The target is a DUF1214 domain-containing protein from Rhodobacterales, and the sequence used may be only one domain of it. The binder is a minibinder of 80 residues.

Target sequence: MSFRNGGQGCCGCHDAVRSNVGRGGLPEQEALYLGVEPRLPVGEHRIDVSAVVPVGAFWSISLYNAAGFFEPNAFDGYVVNSVMGKRNDDGSPTVHLGGCEDGRVNCLPIMEGWNYTVRLYQPSPEILDGSWAFLSARPMQ

Starting binder sequence: QKYEDEDIIALIIFEVEGIIIELVKTISVKGKTEDEVKEILKEIVKKYIKEKGLDISKLKSFEVELHRKTGPKYIEVDIN

The site on the target is rich in aromatic side chains: Phe58 and Tyr121 on strands, and Phe69, Phe70 and Tyr78 in loops. Polar and charged groups sit among them, notably Ser60, Tyr64, Asn81 and Arg119. The starting binder met this surface mostly with its strands. Ile9, Leu11, Ile13 and Ile20 supplied greasy contacts, while Glu22, Glu63 and Glu65 reached the polar groups. Every structure and every binding effect described here was computed, and none has been measured at the bench. Each mutant was compared with the best design to date, the incumbent, and replaced it only if predicted to be better.

The first mutant carried Lys69Asp, in a binder loop. It was predicted to be beneficial and became the incumbent. Lys69 had only grazed the target's Phe69, and Asp69 did no more than that. The mutation reverses a charge at the edge of the interface, but the contacts don't show why that should help.

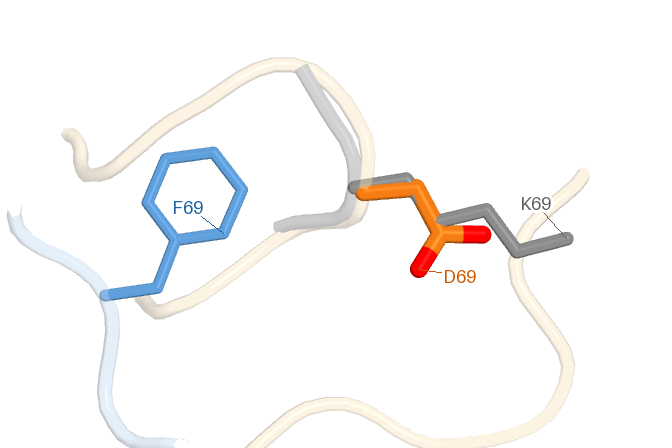
Close-up of Lys69Asp, with the old side chain in gray, the new one in orange and the target's Phe69 in blue. Each close-up shows one of several predicted models, with close polar atoms joined by dashes; a bond that most other predictions lack is treated as absent in the text.

Next came Ile20Leu, on the binder's second strand. This mutant was predicted to be deleterious. Ile20 lay against the target's Phe58 and Tyr121. Leu20 kept both and added Leu26 and Ala57, while the binder's Glu65 lost its packing on Tyr64. Leucine is as greasy as isoleucine but shaped differently, so fit may matter here more than the number of contacts.

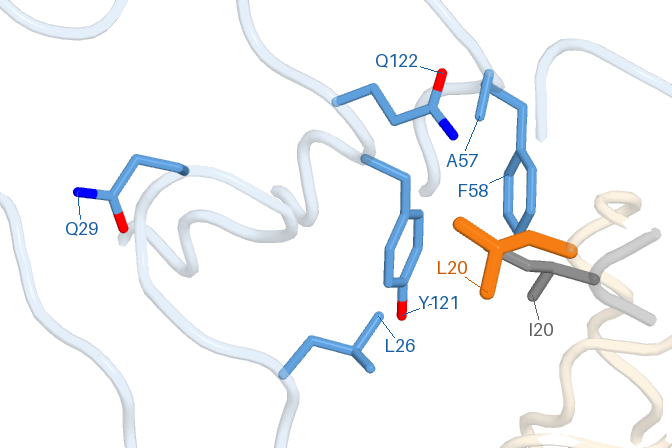
Close-up of Ile20Leu, with the target's Leu26, Gln29, Ala57, Phe58, Tyr121 and Gln122.

Ile13Val/His67Asn then paired a first-strand mutation with one in a loop. The double mutant was predicted to be beneficial, and it took over as the incumbent. Val13 still packed on Tyr121. Asn67 gave up His67's contact with Tyr64 but kept Phe69, Phe70 and the side-chain hydrogen bond to the backbone of Phe70. The binder's own Pro72 let go of Gly68 and Phe69. The gain can't be assigned to either mutation; perhaps smaller side chains simply sufficed at both positions.

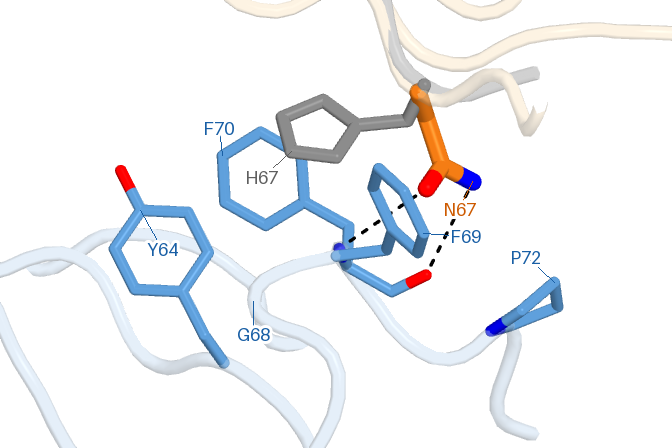
Close-up of His67Asn, with the target's Tyr64, Gly68, Phe69, Phe70 and Pro72.

Ile20Leu was tried again on the new incumbent, this time as Ile20Leu/Asn67Gln. The result was predicted to be strongly deleterious. Ile20 now touched Gln122 as well as Phe58 and Tyr121, and Asn67 held the loop at Phe69 and Phe70. The model gave no reliable placement for the mutant, so its new contacts can't be read. Glutamine is longer than asparagine and may have crowded the loop, but the two effects were not separated.

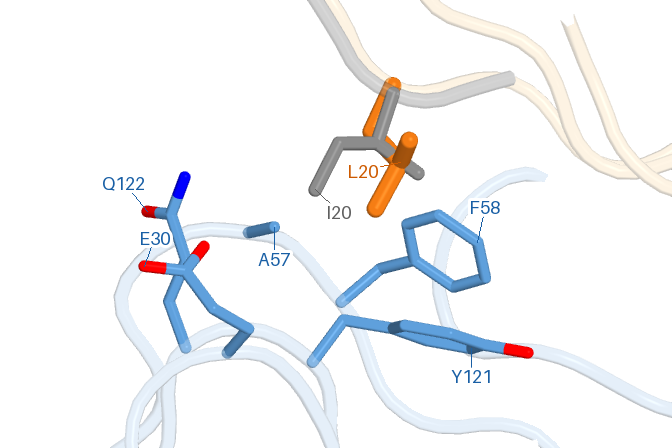
Close-up of Ile20Leu in the double mutant, with the target's Glu30, Ala57, Phe58, Tyr121 and Gln122.

Ile20Tyr/Glu22Leu changed two neighboring contact residues on the second strand. Its predicted effect was strongly deleterious. Glu22 packed on Phe58 and hydrogen-bonded to Ser60, Asn81 and Tyr121. Leucine can make none of those hydrogen bonds, which probably contributed, although the bulky tyrosine may have done harm too. The mutant's pose was again unreliable.

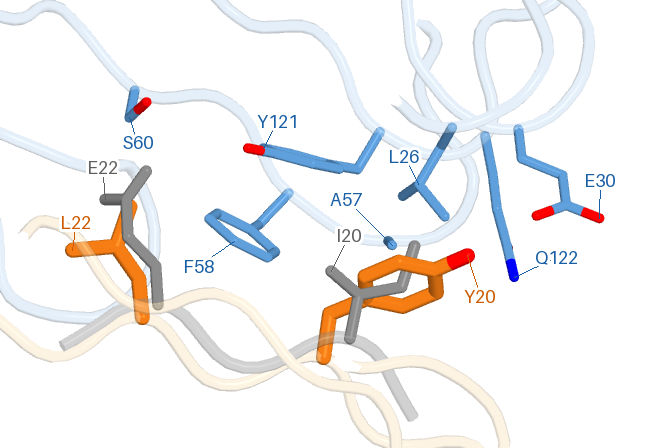
Close-up of Ile20Tyr/Glu22Leu, with target residues including Phe58, Ser60, Tyr121 and Gln122.

Arg68Phe was a single loop mutation. It, too, was predicted to be strongly deleterious. Arg68 had made only slight contact with the target's Phe69, and Phe68 settled on nothing. The whole binder shifted, and Ile9 lost Pro72, Leu11 lost Phe70 and Val24 lost Tyr78, all on the target. Swapping a charged side chain for a greasy aromatic one may have unsettled the docking, though Arg68's own contacts gave little warning.

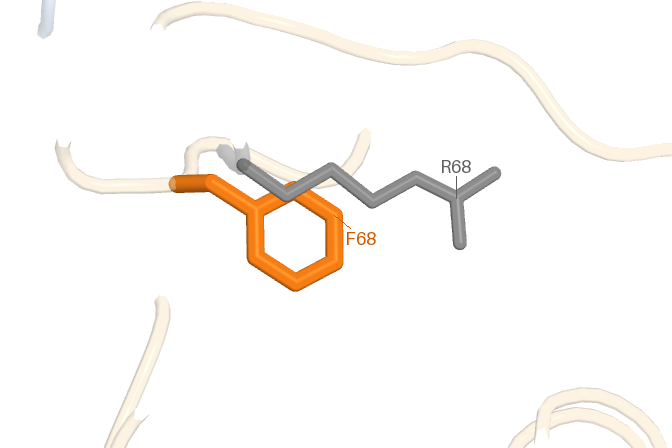
Close-up of Arg68Phe, with the old binder laid onto the new pose and no target residue close enough to be drawn.

Leu11Ala/Glu63Leu combined mutations on the first and third strands. This mutant was predicted to be strongly deleterious. Leu11 packed on Phe70, and the side chain of Glu63 hydrogen-bonded to the backbone of Gly25. Alanine is much smaller and leucine has no polar group, so both anchors were probably weakened. No dependable pose emerged to show which loss counted more.

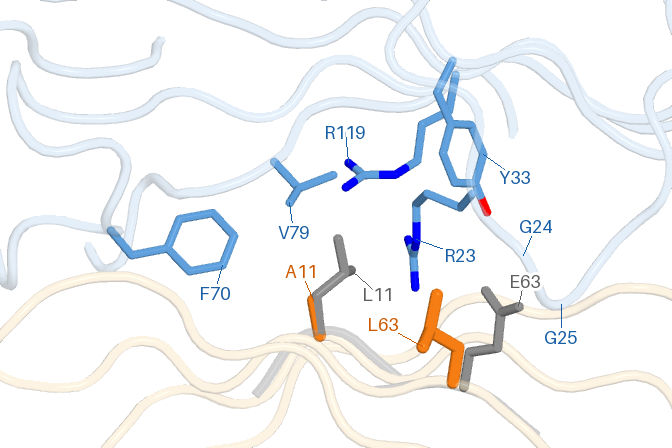
Close-up of Leu11Ala/Glu63Leu laid onto the earlier design's pose, with target residues including Gly25, Tyr33, Phe70 and Arg119.

Leu11 was changed again in Leu11Gln/Glu76Ser, alongside a fourth-strand residue. Once more the prediction was strongly deleterious. Glutamine puts a polar group where leucine had met Phe70, and serine is shorter than the glutamate whose side chain had reached the backbone of Gly25. Either change could plausibly hurt, and the pose was too uncertain to tell them apart.

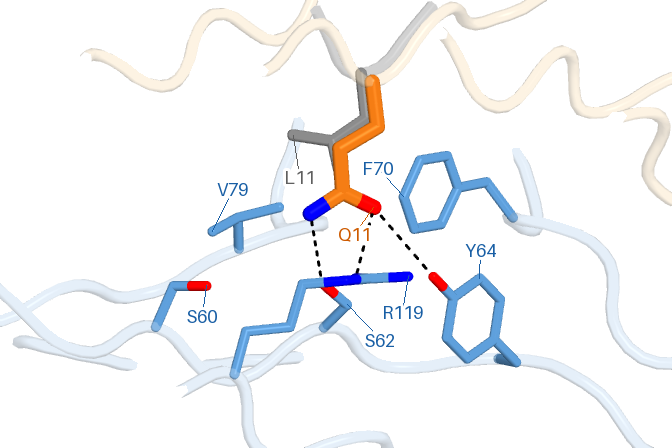
Close-up of Leu11Gln, with the target's Ser60, Ser62, Tyr64, Phe70, Val79 and Arg119.

Glu65Ala, on the third strand, stood alone. It was predicted to be strongly deleterious. Glu65 paired its charge with Arg119 and both packed on and hydrogen-bonded to Tyr64. Alanine can do neither the charge pairing nor the hydrogen bonding, which likely explains the result even without a trustworthy mutant pose.

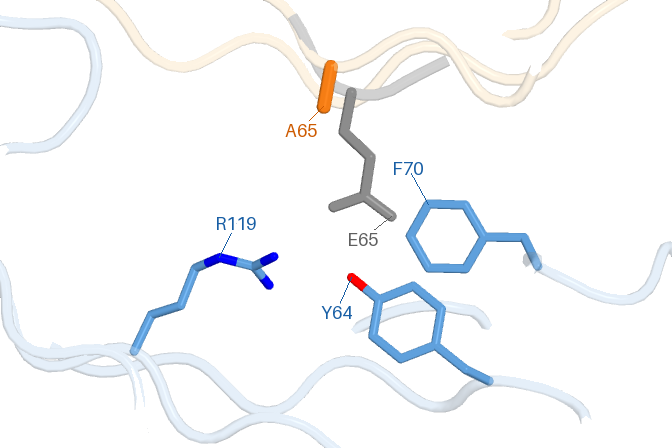
Close-up of Glu65Ala, with the target's Tyr64, Phe70 and Arg119.

A subtler change followed at position 63, Glu63Asp. Even so, the mutant was predicted to be strongly deleterious. Asp63 kept the side-chain hydrogen bond to the backbone of Gly25, but the binder shifted. Ile9 lost the target's Pro72, while the binder's Pro72 picked up Phe69. Aspartate is one carbon shorter, so holding that bond may have cost the binder its better position.

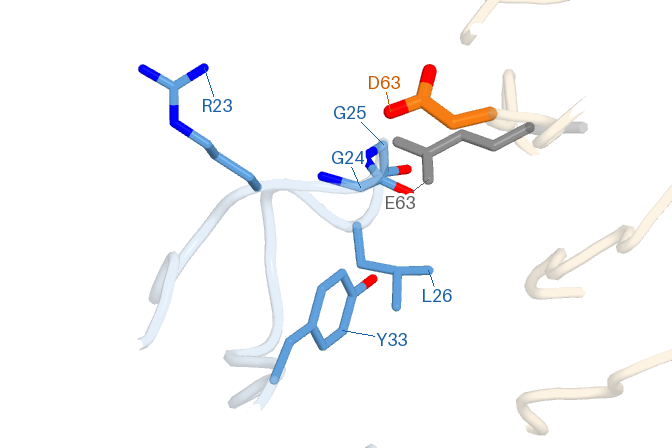
Close-up of Glu63Asp, with the target's Arg23, Gly24, Gly25, Leu26 and Tyr33.

Ile20Val trimmed a single carbon from the second strand. Its effect was predicted to be strongly deleterious. Val20 still lay on Phe58 and Tyr121 but no longer reached Gln122, and Glu63 lost its bond to the backbone of Gly25. Valine is probably just too small to fill this spot.

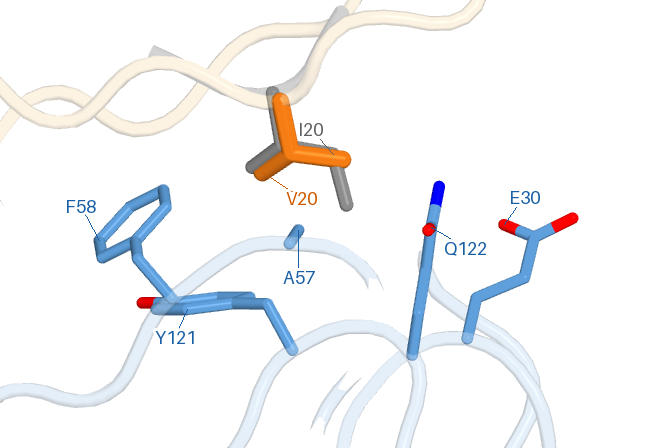
Close-up of Ile20Val, with the target's Glu30, Ala57, Phe58, Tyr121 and Gln122.

Glu22Leu returned in Glu22Leu/Tyr74Phe, now with a fourth-strand partner. This combination was predicted to be strongly deleterious. Tyr74 only brushed Arg23 and Arg119, whereas Glu22 held its hydrogen bonds to Ser60, Asn81 and Tyr121. Losing that polarity is the likelier cause, but the pairing leaves it unproven, and the mutant's pose was unclear.

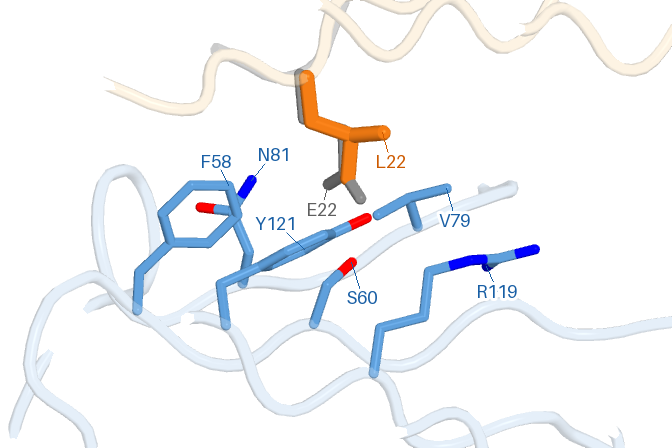
Close-up of Glu22Leu laid onto the earlier design's pose, with target residues including Phe58, Ser60, Asn81 and Tyr121.

Ile20Pro/Ile21Arg altered adjacent residues on the second strand. The double mutant was predicted to be strongly deleterious. Pro20 packed on Ala57 and Phe58 but lost Tyr121 and Gln122. Residue 21 made no steady contact with the target before or after. The pose moved, and Ile9 came away from the target's Pro72. Proline is smaller than isoleucine and may have filled the site poorly, though arginine's share is unknown.

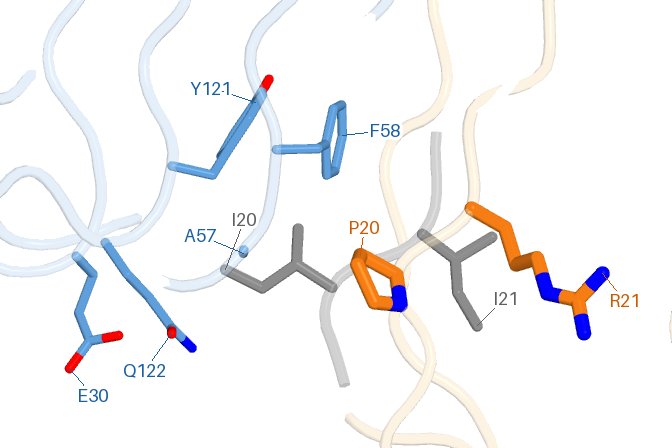
Close-up of Ile20Pro/Ile21Arg, with the target's Glu30, Ala57, Phe58, Tyr121 and Gln122.

Ala10Val lay on the first strand, at a residue with no steady target contact. It was predicted to be strongly beneficial and became the incumbent. Val10 itself only skimmed Phe70. Elsewhere, Glu15 gained packing on Pro27 and a side-chain hydrogen bond to the backbone of Glu28, despite sitting near that residue's like charge, while Ile20 lost Gln122. The larger side chain may have helped indirectly, but these contacts don't account for so large a gain.

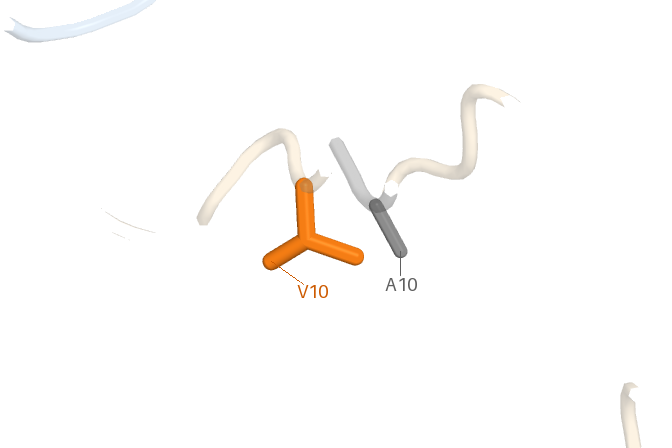
Close-up of Ala10Val, with no target residue close enough to be drawn.

Gly18Ala/Glu22Lys joined a loop mutation to one on the second strand. The outcome was predicted to be strongly deleterious. Gly18 made a backbone hydrogen bond to Gln29, and Glu22 still held Ser60, Asn81 and Tyr121. Lysine reverses the charge at position 22, a likely problem, but alanine's part can't be excluded and the mutant had no clear pose.

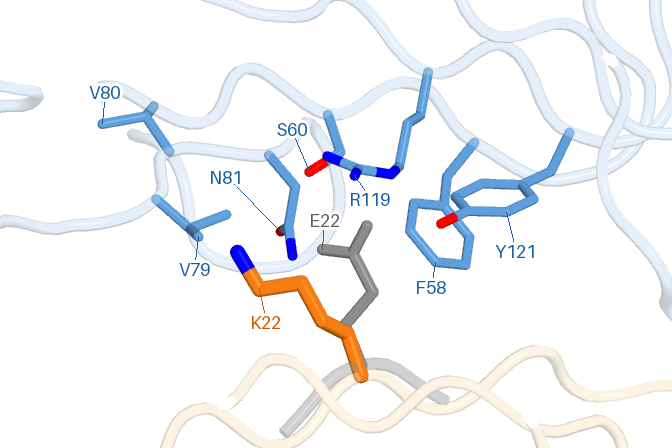
Close-up of Glu22Lys laid onto the earlier design's pose, with target residues including Phe58, Ser60, Asn81 and Tyr121.

Ile20Phe/Glu22Ser revisited the same strand. It was predicted to be strongly deleterious as well. Phe20 packed on Ala57, Phe58 and Tyr121, but Ser22 merely grazed Phe58 and Asn81. The pose shifted, costing Glu15 its contacts with Pro27 and Glu28. New contacts from Val13, Glu63 and the binder's Pro72 did not compensate. Serine is probably too short to replace glutamate, though phenylalanine's bulk may also have played a part.

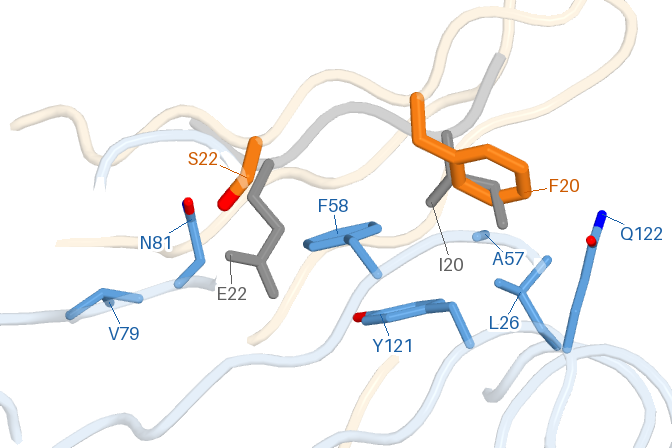
Close-up of Ile20Phe/Glu22Ser, with target residues including Leu26, Phe58, Asn81 and Tyr121.

Glu15Ser tested the first-strand residue that had gained contacts alongside Val10. The mutant was predicted to be neutral, so the incumbent stayed. Glu15 packed on Pro27, Glu28 and Gln29 and hydrogen-bonded to the last two; Ser15 packed only on Leu26. Gly18, Ile20 and Lys60 each lost a contact too. Relief from the like charge of Glu28 may have offset these losses.

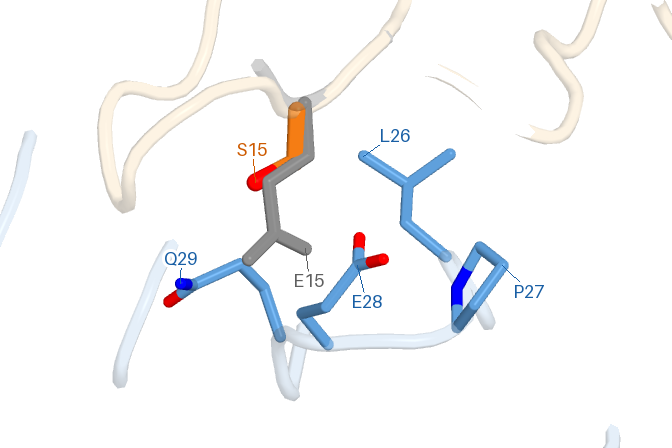
Close-up of Glu15Ser, with the target's Leu26, Pro27, Glu28 and Gln29.

The best design overall was therefore the Ala10Val mutant, which also carried Ile13Val, His67Asn and Lys69Asp. It was predicted to be far better than the starting binder.

Final binder sequence: QKYEDEDIIVLIVFEVEGIIIELVKTISVKGKTEDEVKEILKEIVKKYIKEKGLDISKLKSFEVELNRDTGPKYIEVDIN

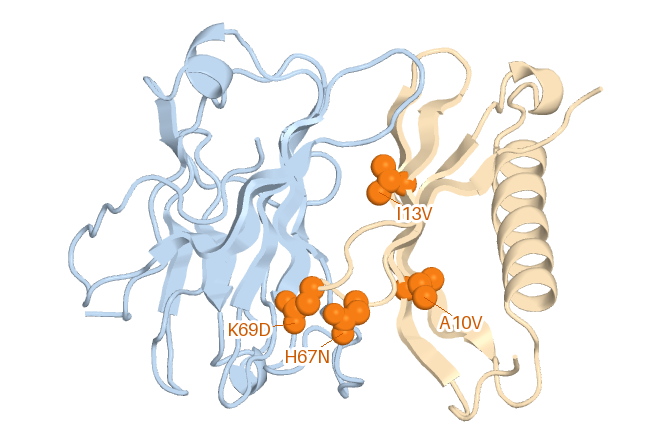
The whole final complex, with the target in pale blue, the binder in pale orange and the side chains that differ from the start as orange spheres.

What the predictions favor is a binder that sets greasy side chains against the target's aromatics and places acidic ones precisely among its polar groups. Position 20 wants isoleucine: leucine and valine each failed alone, and tyrosine, proline and phenylalanine failed in pairs. Position 65 needs glutamate for Arg119 and Tyr64, and position 63 needs glutamate's full length, since even aspartate failed. Glutamate also looks right at position 22, where leucine, lysine and serine all did badly, though never alone. Leucine at position 11 has similar, unisolated support against alanine and glutamine.

Arginine should stay at position 68, where phenylalanine was harmful. Valine at 10 and aspartate at 69 were favored for reasons the contacts leave open, and valine at 13 with asparagine at 67 was favored only as a pair. Position 15 tolerates serine, a reminder that a residue rich in contacts need not be essential. The main things to avoid are resizing the side chain at position 20, shortening Glu63 and stripping the charge from Glu65.